Designing an antibody Fv against a periplasmic mercury ion-binding protein

The target is a periplasmic mercury ion-binding protein from Alphaproteobacteria, possibly a single domain of it. The binder is an antibody Fv, numbered sequentially along each chain.

Target sequence: MAAPQQARIEVSELFCPSCPLIAAQAVKSIDSVEIIEGDYDQDAETIVFLVSFDDAVTNAEEIADAPFEYGYPGRVLEMLTGS

Starting design: VH: QVQLQQSGPELVRPGVSVKISCKGSGHTFTDYDLHWVRQSHVKSLEWIGVIFSLIVWTNYNQRFKGKATMTVDKSSSTAYLELARLTSEDSAIYYCSRGGKETHTELGYWGQGTTLTVSS VL: DIMLTQSPLSLPVSLGDQASISCRSSQGLLYGGRKAILEWYLQKPGQSPKLLIYKTSNLQSGVPDRFSGSGSGTDFILKISRVEAEDLGVYYCFQGNEYPLTFGGGTKLEIK

The target's site runs from a loop carrying Phe15, Cys16 and Pro17 into a helix bearing Ser18, Pro20, Leu21, Ile22, Gln25 and Lys28. It also includes the strand residues Tyr40, Glu45, Ile47 and Phe49 and a loop containing Gln42 and Asp43. All structures here are computer models, and every effect on binding is predicted from them rather than measured. Each variant is built on the running best, initially the starting design, and compared with it.

Variant 1 combines heavy-chain I55S with light-chain Y31R and L101P. Ile55 lies against target Phe49, Tyr31 against Phe15, and Leu101 against Pro17. Predicted affinity is lower. The variant cannot be placed reliably on the target, so its contacts are unknown. Giving up nonpolar packing in several places is a plausible cause, and the mutations are dropped.

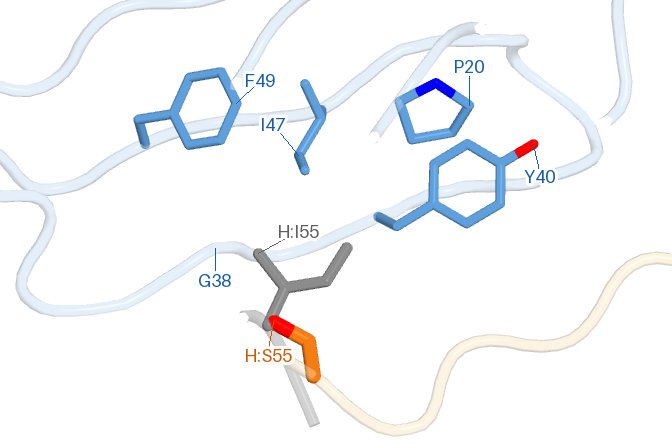
Heavy-chain I55S near target Tyr40, Ile47 and Phe49, with the old side chain gray, the new one orange and target residues blue. Dashes in these pictures mark polar contacts in a single prediction; only those that persist from model to model count as bonds in the text.

Variant 2 makes heavy-chain Y32N and I55L and light-chain R34W. Tyr32 grazes target Leu21, Ile55 meets Phe49, and Arg34 rests on Phe15. Predicted affinity decreases, and no dependable binding orientation emerges. Leucine keeps the nonpolar character of isoleucine but branches differently, while tryptophan adds rigid bulk. Either could fit poorly, though neither can be singled out.

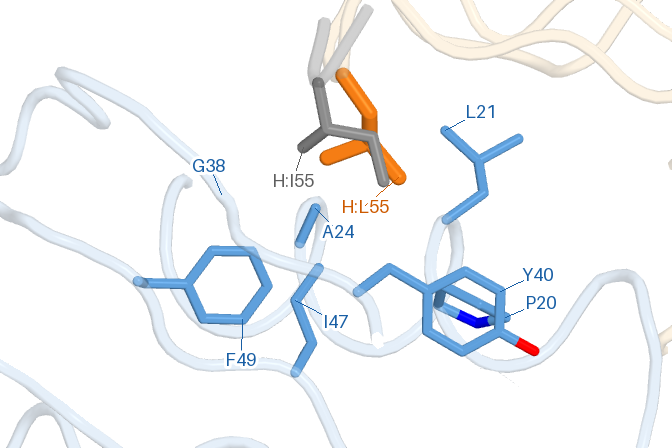
Heavy-chain I55L among target Leu21, Tyr40, Ile47 and Phe49.

Variant 3 carries heavy-chain D31S, Y32D and W57D. The Asp31 backbone hydrogen-bonds to target Gln25, Tyr32 brushes Leu21, and Trp57 packs against Tyr40. The result is lower predicted affinity, with the complex too uncertain to interpret. A small, charged aspartate may be a poor substitute for the broad ring that covers Tyr40.

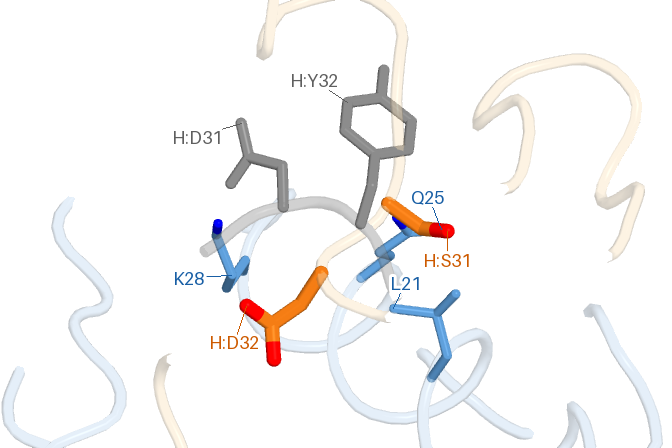
Heavy-chain D31S and Y32D, laid onto the earlier design's pose, beside target Leu21, Gln25 and Lys28.

Variant 4 is the single heavy-chain mutation T103S, at a CDR-H3 residue that only skims target Ser18. Predicted affinity is essentially unchanged. The serine makes an equally slight contact, now with Gln25, suggesting that the lost methyl group contributes little. The starting design remains the running best.

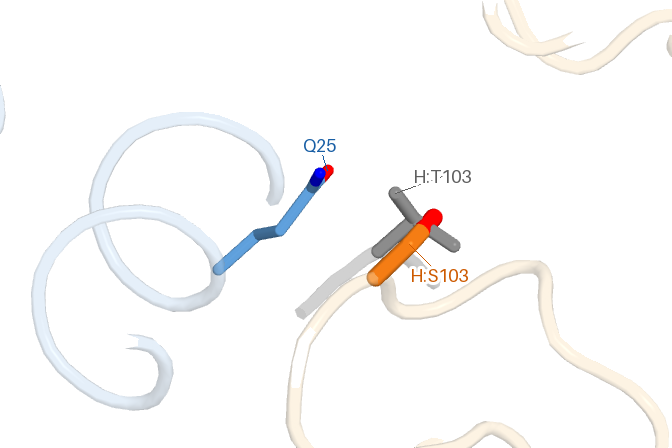
Heavy-chain T103S near target Gln25, with the old binder laid onto the new pose.

Variant 5 joins heavy-chain D31L and I55Y to light-chain R34L. The original residues supply the backbone hydrogen bond to target Gln25, the packing on Phe49 and the packing on Phe15, respectively. Predicted affinity is lower, and the model settles on no convincing placement. Serine, leucine and tyrosine at position 55 have now all appeared in rejected variants. The site may prefer isoleucine's shape, but other mutations accompany each replacement.

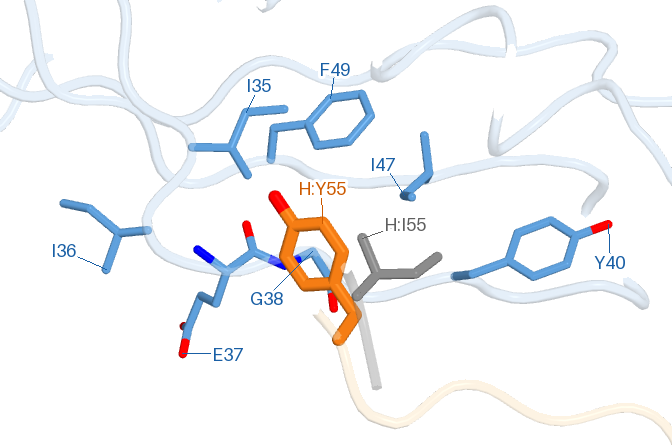
Heavy-chain I55Y, laid onto the earlier design's pose, near target Glu37, Tyr40, Ile47 and Phe49.

Variant 6 introduces heavy-chain D33L and W57H and light-chain Y99H. Asp33 sits against target Leu21 and Trp57 against Tyr40, while Tyr99 packs on Pro17 and Gln42 and hydrogen-bonds to the Pro17 backbone. Predicted affinity decreases. There is no trustworthy structure to inspect, but the smaller, more polar histidines probably cover less of the target than the rings they replace.

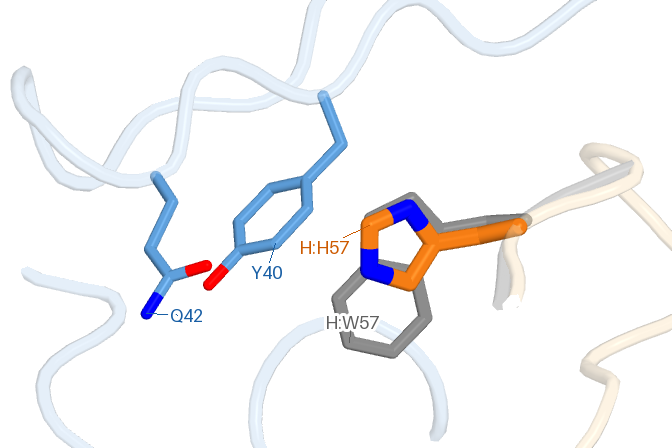
Heavy-chain W57H beside target Tyr40 and Gln42.

Variant 7 makes heavy-chain Y32H and K101L and light-chain G32R. Tyr32 has only a glancing contact with target Leu21, Lys101 scarcely reaches Ile22 and Gln25, and Gly32 has no lasting contact. Predicted affinity increases, and this becomes the running best. His32 packs on Gln25, Leu101 lies against Ile22, Gln25 and Tyr70, and Arg32 forms a salt bridge with Glu45. Heavy-chain Asp31 loses its backbone hydrogen bond to Gln25. The gain probably comes from putting underused positions to work, with a nonpolar side chain on the helix and a positive charge beside an acid, although their shares cannot be separated.

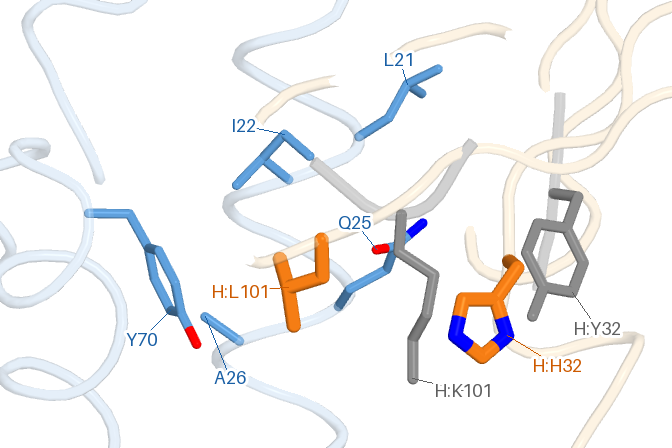
Heavy-chain K101L and Y32H with target Leu21, Ile22, Gln25 and Tyr70.

Variant 8 combines heavy-chain D31S and H104V with light-chain R34L. In the running best, Asp31 forms a salt bridge with target Lys28, His104 packs on Ile22 and Tyr72, and Arg34 lies on Phe15. Predicted affinity stays about level, so the mutations are not kept. The binder shifts: the Ser31 backbone bonds to Gln25, and Val104 packs on Pro17 and Ser18, with a backbone bond to the latter. Heavy-chain Asn59 and Thr103 gain hydrogen bonds to Gln42 and Ser18, while Leu34 loses touch with the target and heavy-chain Asp33 leaves Leu21. Gains and losses appear to cancel.

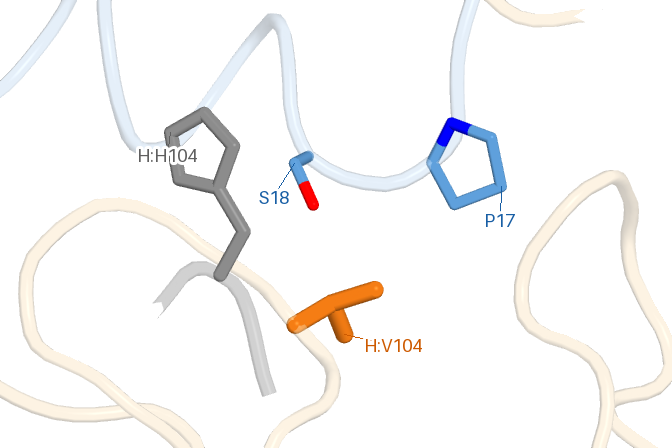
Heavy-chain H104V at target Pro17 and Ser18, with the old binder laid onto the new pose.

Variant 9 carries heavy-chain D33S and F52L and light-chain R34G. Asp33 packs on target Leu21 and hydrogen-bonds to Gln25, Phe52 spans Leu21, Ala24 and Gln25, and Arg34 contacts Phe15. Predicted affinity is lower. Ser33 only brushes Leu21, Leu52 retains Leu21 alone, and Gly34 makes no stable contact. As the binder shifts, heavy-chain His104 meets Pro17 and Ser18 and Asp31 regains its bond to Gln25, but this apparently fails to offset the surface lost with smaller side chains.

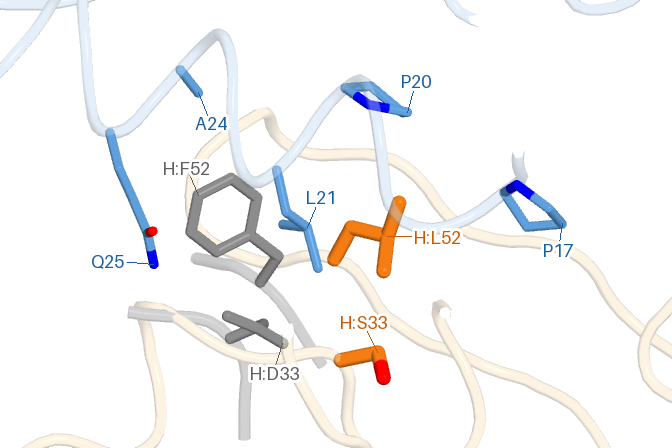
Heavy-chain F52L and D33S near target Pro20, Leu21, Ala24 and Gln25.

Variant 10 introduces heavy-chain E106L and light-chain Y31D and I37Y. Glu106 packs on and hydrogen-bonds to target Ser18, Tyr31 by now has no consistent contact, and Ile37 touches Cys16. Predicted affinity is higher, and all three mutations are carried forward. Leu106 packs on Pro17, Tyr37 covers Cys16 and Pro17, and heavy-chain Trp57 gains a hydrogen bond to the Tyr40 backbone. Better nonpolar cover of the Cys16–Pro17 loop is a likely explanation. Asp31 lies near the like-charged Glu45, so it may be tolerated rather than helpful.

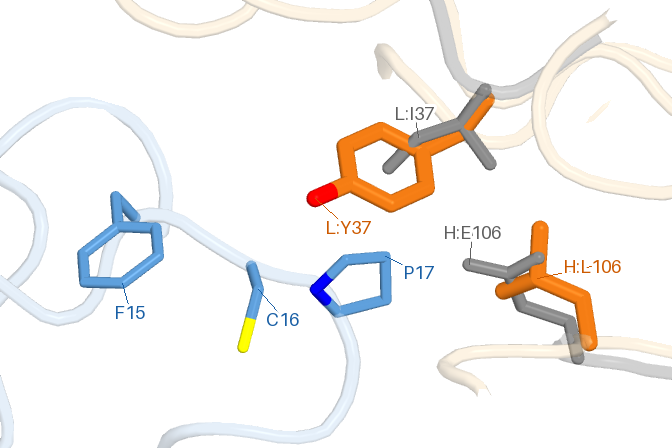
Light-chain I37Y and heavy-chain E106L around target Phe15, Cys16 and Pro17, with the old binder laid onto the new pose.

Variant 11 is light-chain Y37F, which removes the hydroxyl from the ring lying on target Cys16 and Pro17. Predicted affinity hardly changes. Phe37 keeps those contacts and adds Phe15, and heavy-chain Asp31 forms a salt bridge with Lys28. The ring thus seems to matter more than its hydroxyl. The running best keeps tyrosine.

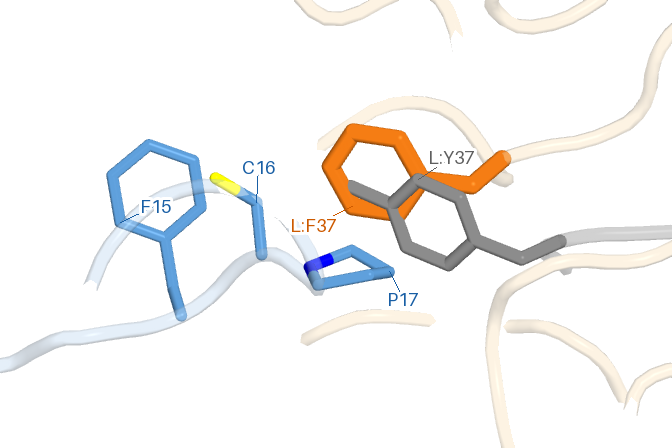
Light-chain Y37F against target Phe15, Cys16 and Pro17.

Variant 12 is heavy-chain G100D, at a CDR-H3 position with no persistent target contact. Predicted affinity increases, making this the running best. Asp100 also stays clear of the target, so contacts do not explain the gain. Glycine is unusually flexible, and replacing it might steady the loop, but that is conjecture.

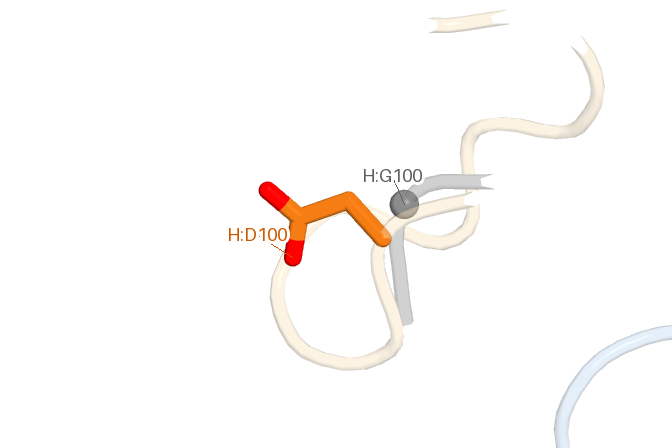
Heavy-chain G100D, with no target residue close enough to be drawn.

Variant 13 makes light-chain R32K, R34K and Y37R. Arg32 packs and forms a salt bridge with target Glu45 and hydrogen-bonds to the Asp43 backbone, Arg34 rests on Phe15, and Tyr37 covers Cys16 and Pro17. Predicted affinity decreases. Lys32 holds no steady contact, Lys34 just grazes Phe15, and Arg37 keeps Cys16 and bonds to Ser18 but gives up Pro17. The binder shifts, taking heavy-chain Phe52 off Pro20 and Tyr40 and Leu54 off Leu21, with some new helix contacts in exchange. Charge alone may not suffice at light-chain position 32, since lysine lacks arginine's flat, multiply hydrogen-bonding tip.

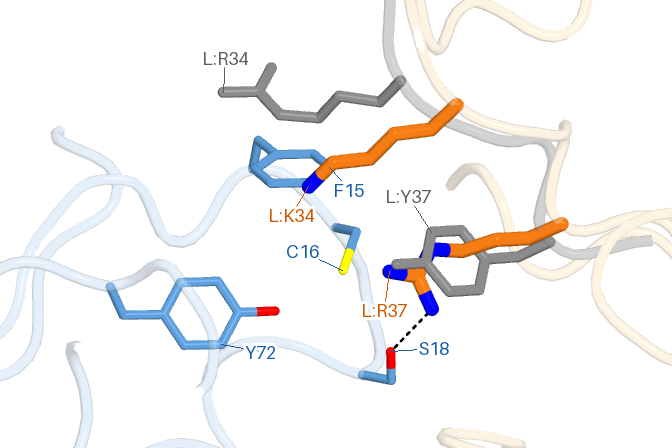
Light-chain Y37R and R34K near target Phe15, Cys16 and Ser18, with the old binder laid onto the new pose.

Variant 14 combines heavy-chain W57F and H104Y with light-chain Y99I. Trp57 packs on target Tyr40 and bonds to its backbone, His104 touches Cys16 and bonds to Ser18, and Tyr99 lies on Gln42. Predicted affinity is lower. The binder adopts a different orientation, with Phe57 on Pro20, Leu21 and Tyr40, Tyr104 on Gln25, and Ile99 on Pro17 and Ser18. The hydrogen bonds of Trp57 and His104 are gone, which suggests that they help fix the earlier arrangement.

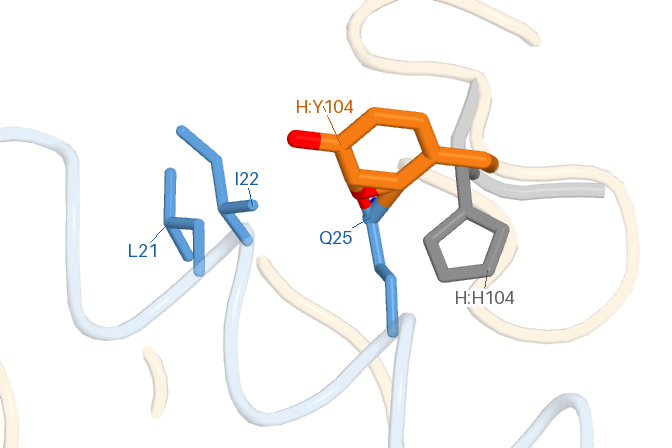
Heavy-chain H104Y near target Leu21, Ile22 and Gln25, with the old binder laid onto the new pose.

Variant 15 carries light-chain R32H, Y37R and Y99F. Arg32 engages target Asp43 and Glu45, Tyr37 covers Cys16 and Pro17, and Tyr99 contacts Gln42. Predicted affinity is far lower. His32 moves to Phe15, Phe99 to Pro17, and Arg37 again meets Cys16 and Ser18. The heavy-chain contacts rearrange as in variant 13. Both variants lose the Glu45 salt bridge and the ring at position 37, making these likely, though inseparable, causes.

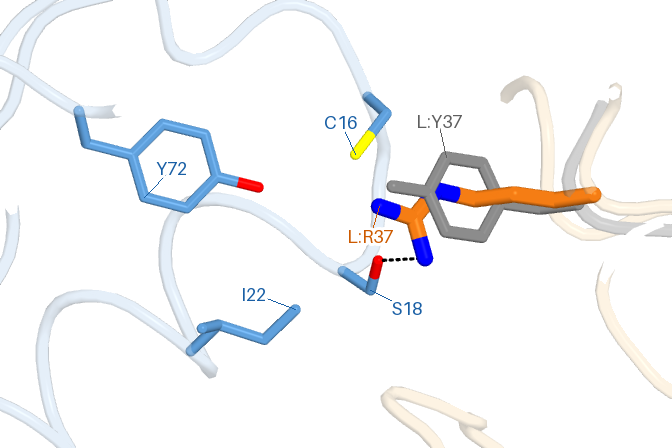
Light-chain Y37R near target Cys16, Ser18, Ile22 and Tyr72, with the old binder laid onto the new pose.

The best design overall is variant 12, which carries heavy-chain Y32H, G100D, K101L and E106L and light-chain Y31D, G32R and I37Y. Its predicted affinity is far higher than that of the starting design, although its modelled interface is only moderately certain.

Final design: VH: QVQLQQSGPELVRPGVSVKISCKGSGHTFTDHDLHWVRQSHVKSLEWIGVIFSLIVWTNYNQRFKGKATMTVDKSSSTAYLELARLTSEDSAIYYCSRGDLETHTLLGYWGQGTTLTVSS VL: DIMLTQSPLSLPVSLGDQASISCRSSQGLLDRGRKAYLEWYLQKPGQSPKLLIYKTSNLQSGVPDRFSGSGSGTDFILKISRVEAEDLGVYYCFQGNEYPLTFGGGTKLEIK

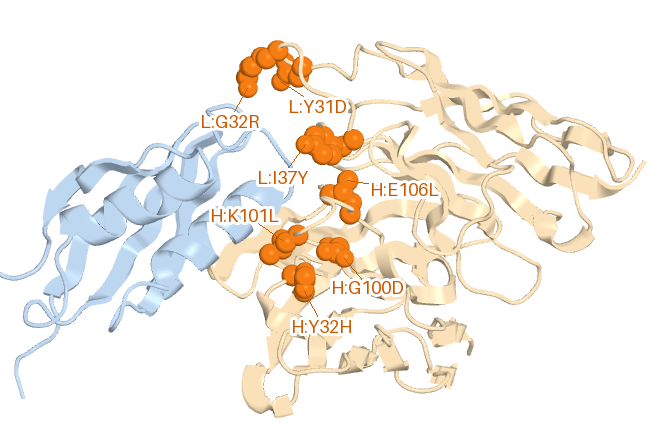
The final complex, with the target pale blue, the binder pale orange and side chains that differ from the start as orange spheres.

Against this target, the predictions favor nonpolar cover with well-placed polar anchors. In CDR-H2, aromatic Phe52 and aliphatic Leu54 cover the helix around target Leu21, branched Ile55 meets Ile47 and Phe49, and Trp57 offers Tyr40 both a ring and a hydrogen bond. In CDR-H3, they favor leucine at 101, finally on Ser18 and Leu21, leucine at 106 on Pro17, a hydrogen-bonding histidine at 104 beside Ser18, and aspartate over glycine at 100. In the light chain, they favor arginine at 32 facing Glu45, tyrosine or phenylalanine at 37 over Cys16 and Pro17, and retaining Tyr99 against Gln42. They disfavor shrinking the CDR-H2 aromatics, replacing heavy-chain Ile55 or light-chain Arg32, and putting arginine at light-chain 37, though each of these warnings rests on mutations made in combination.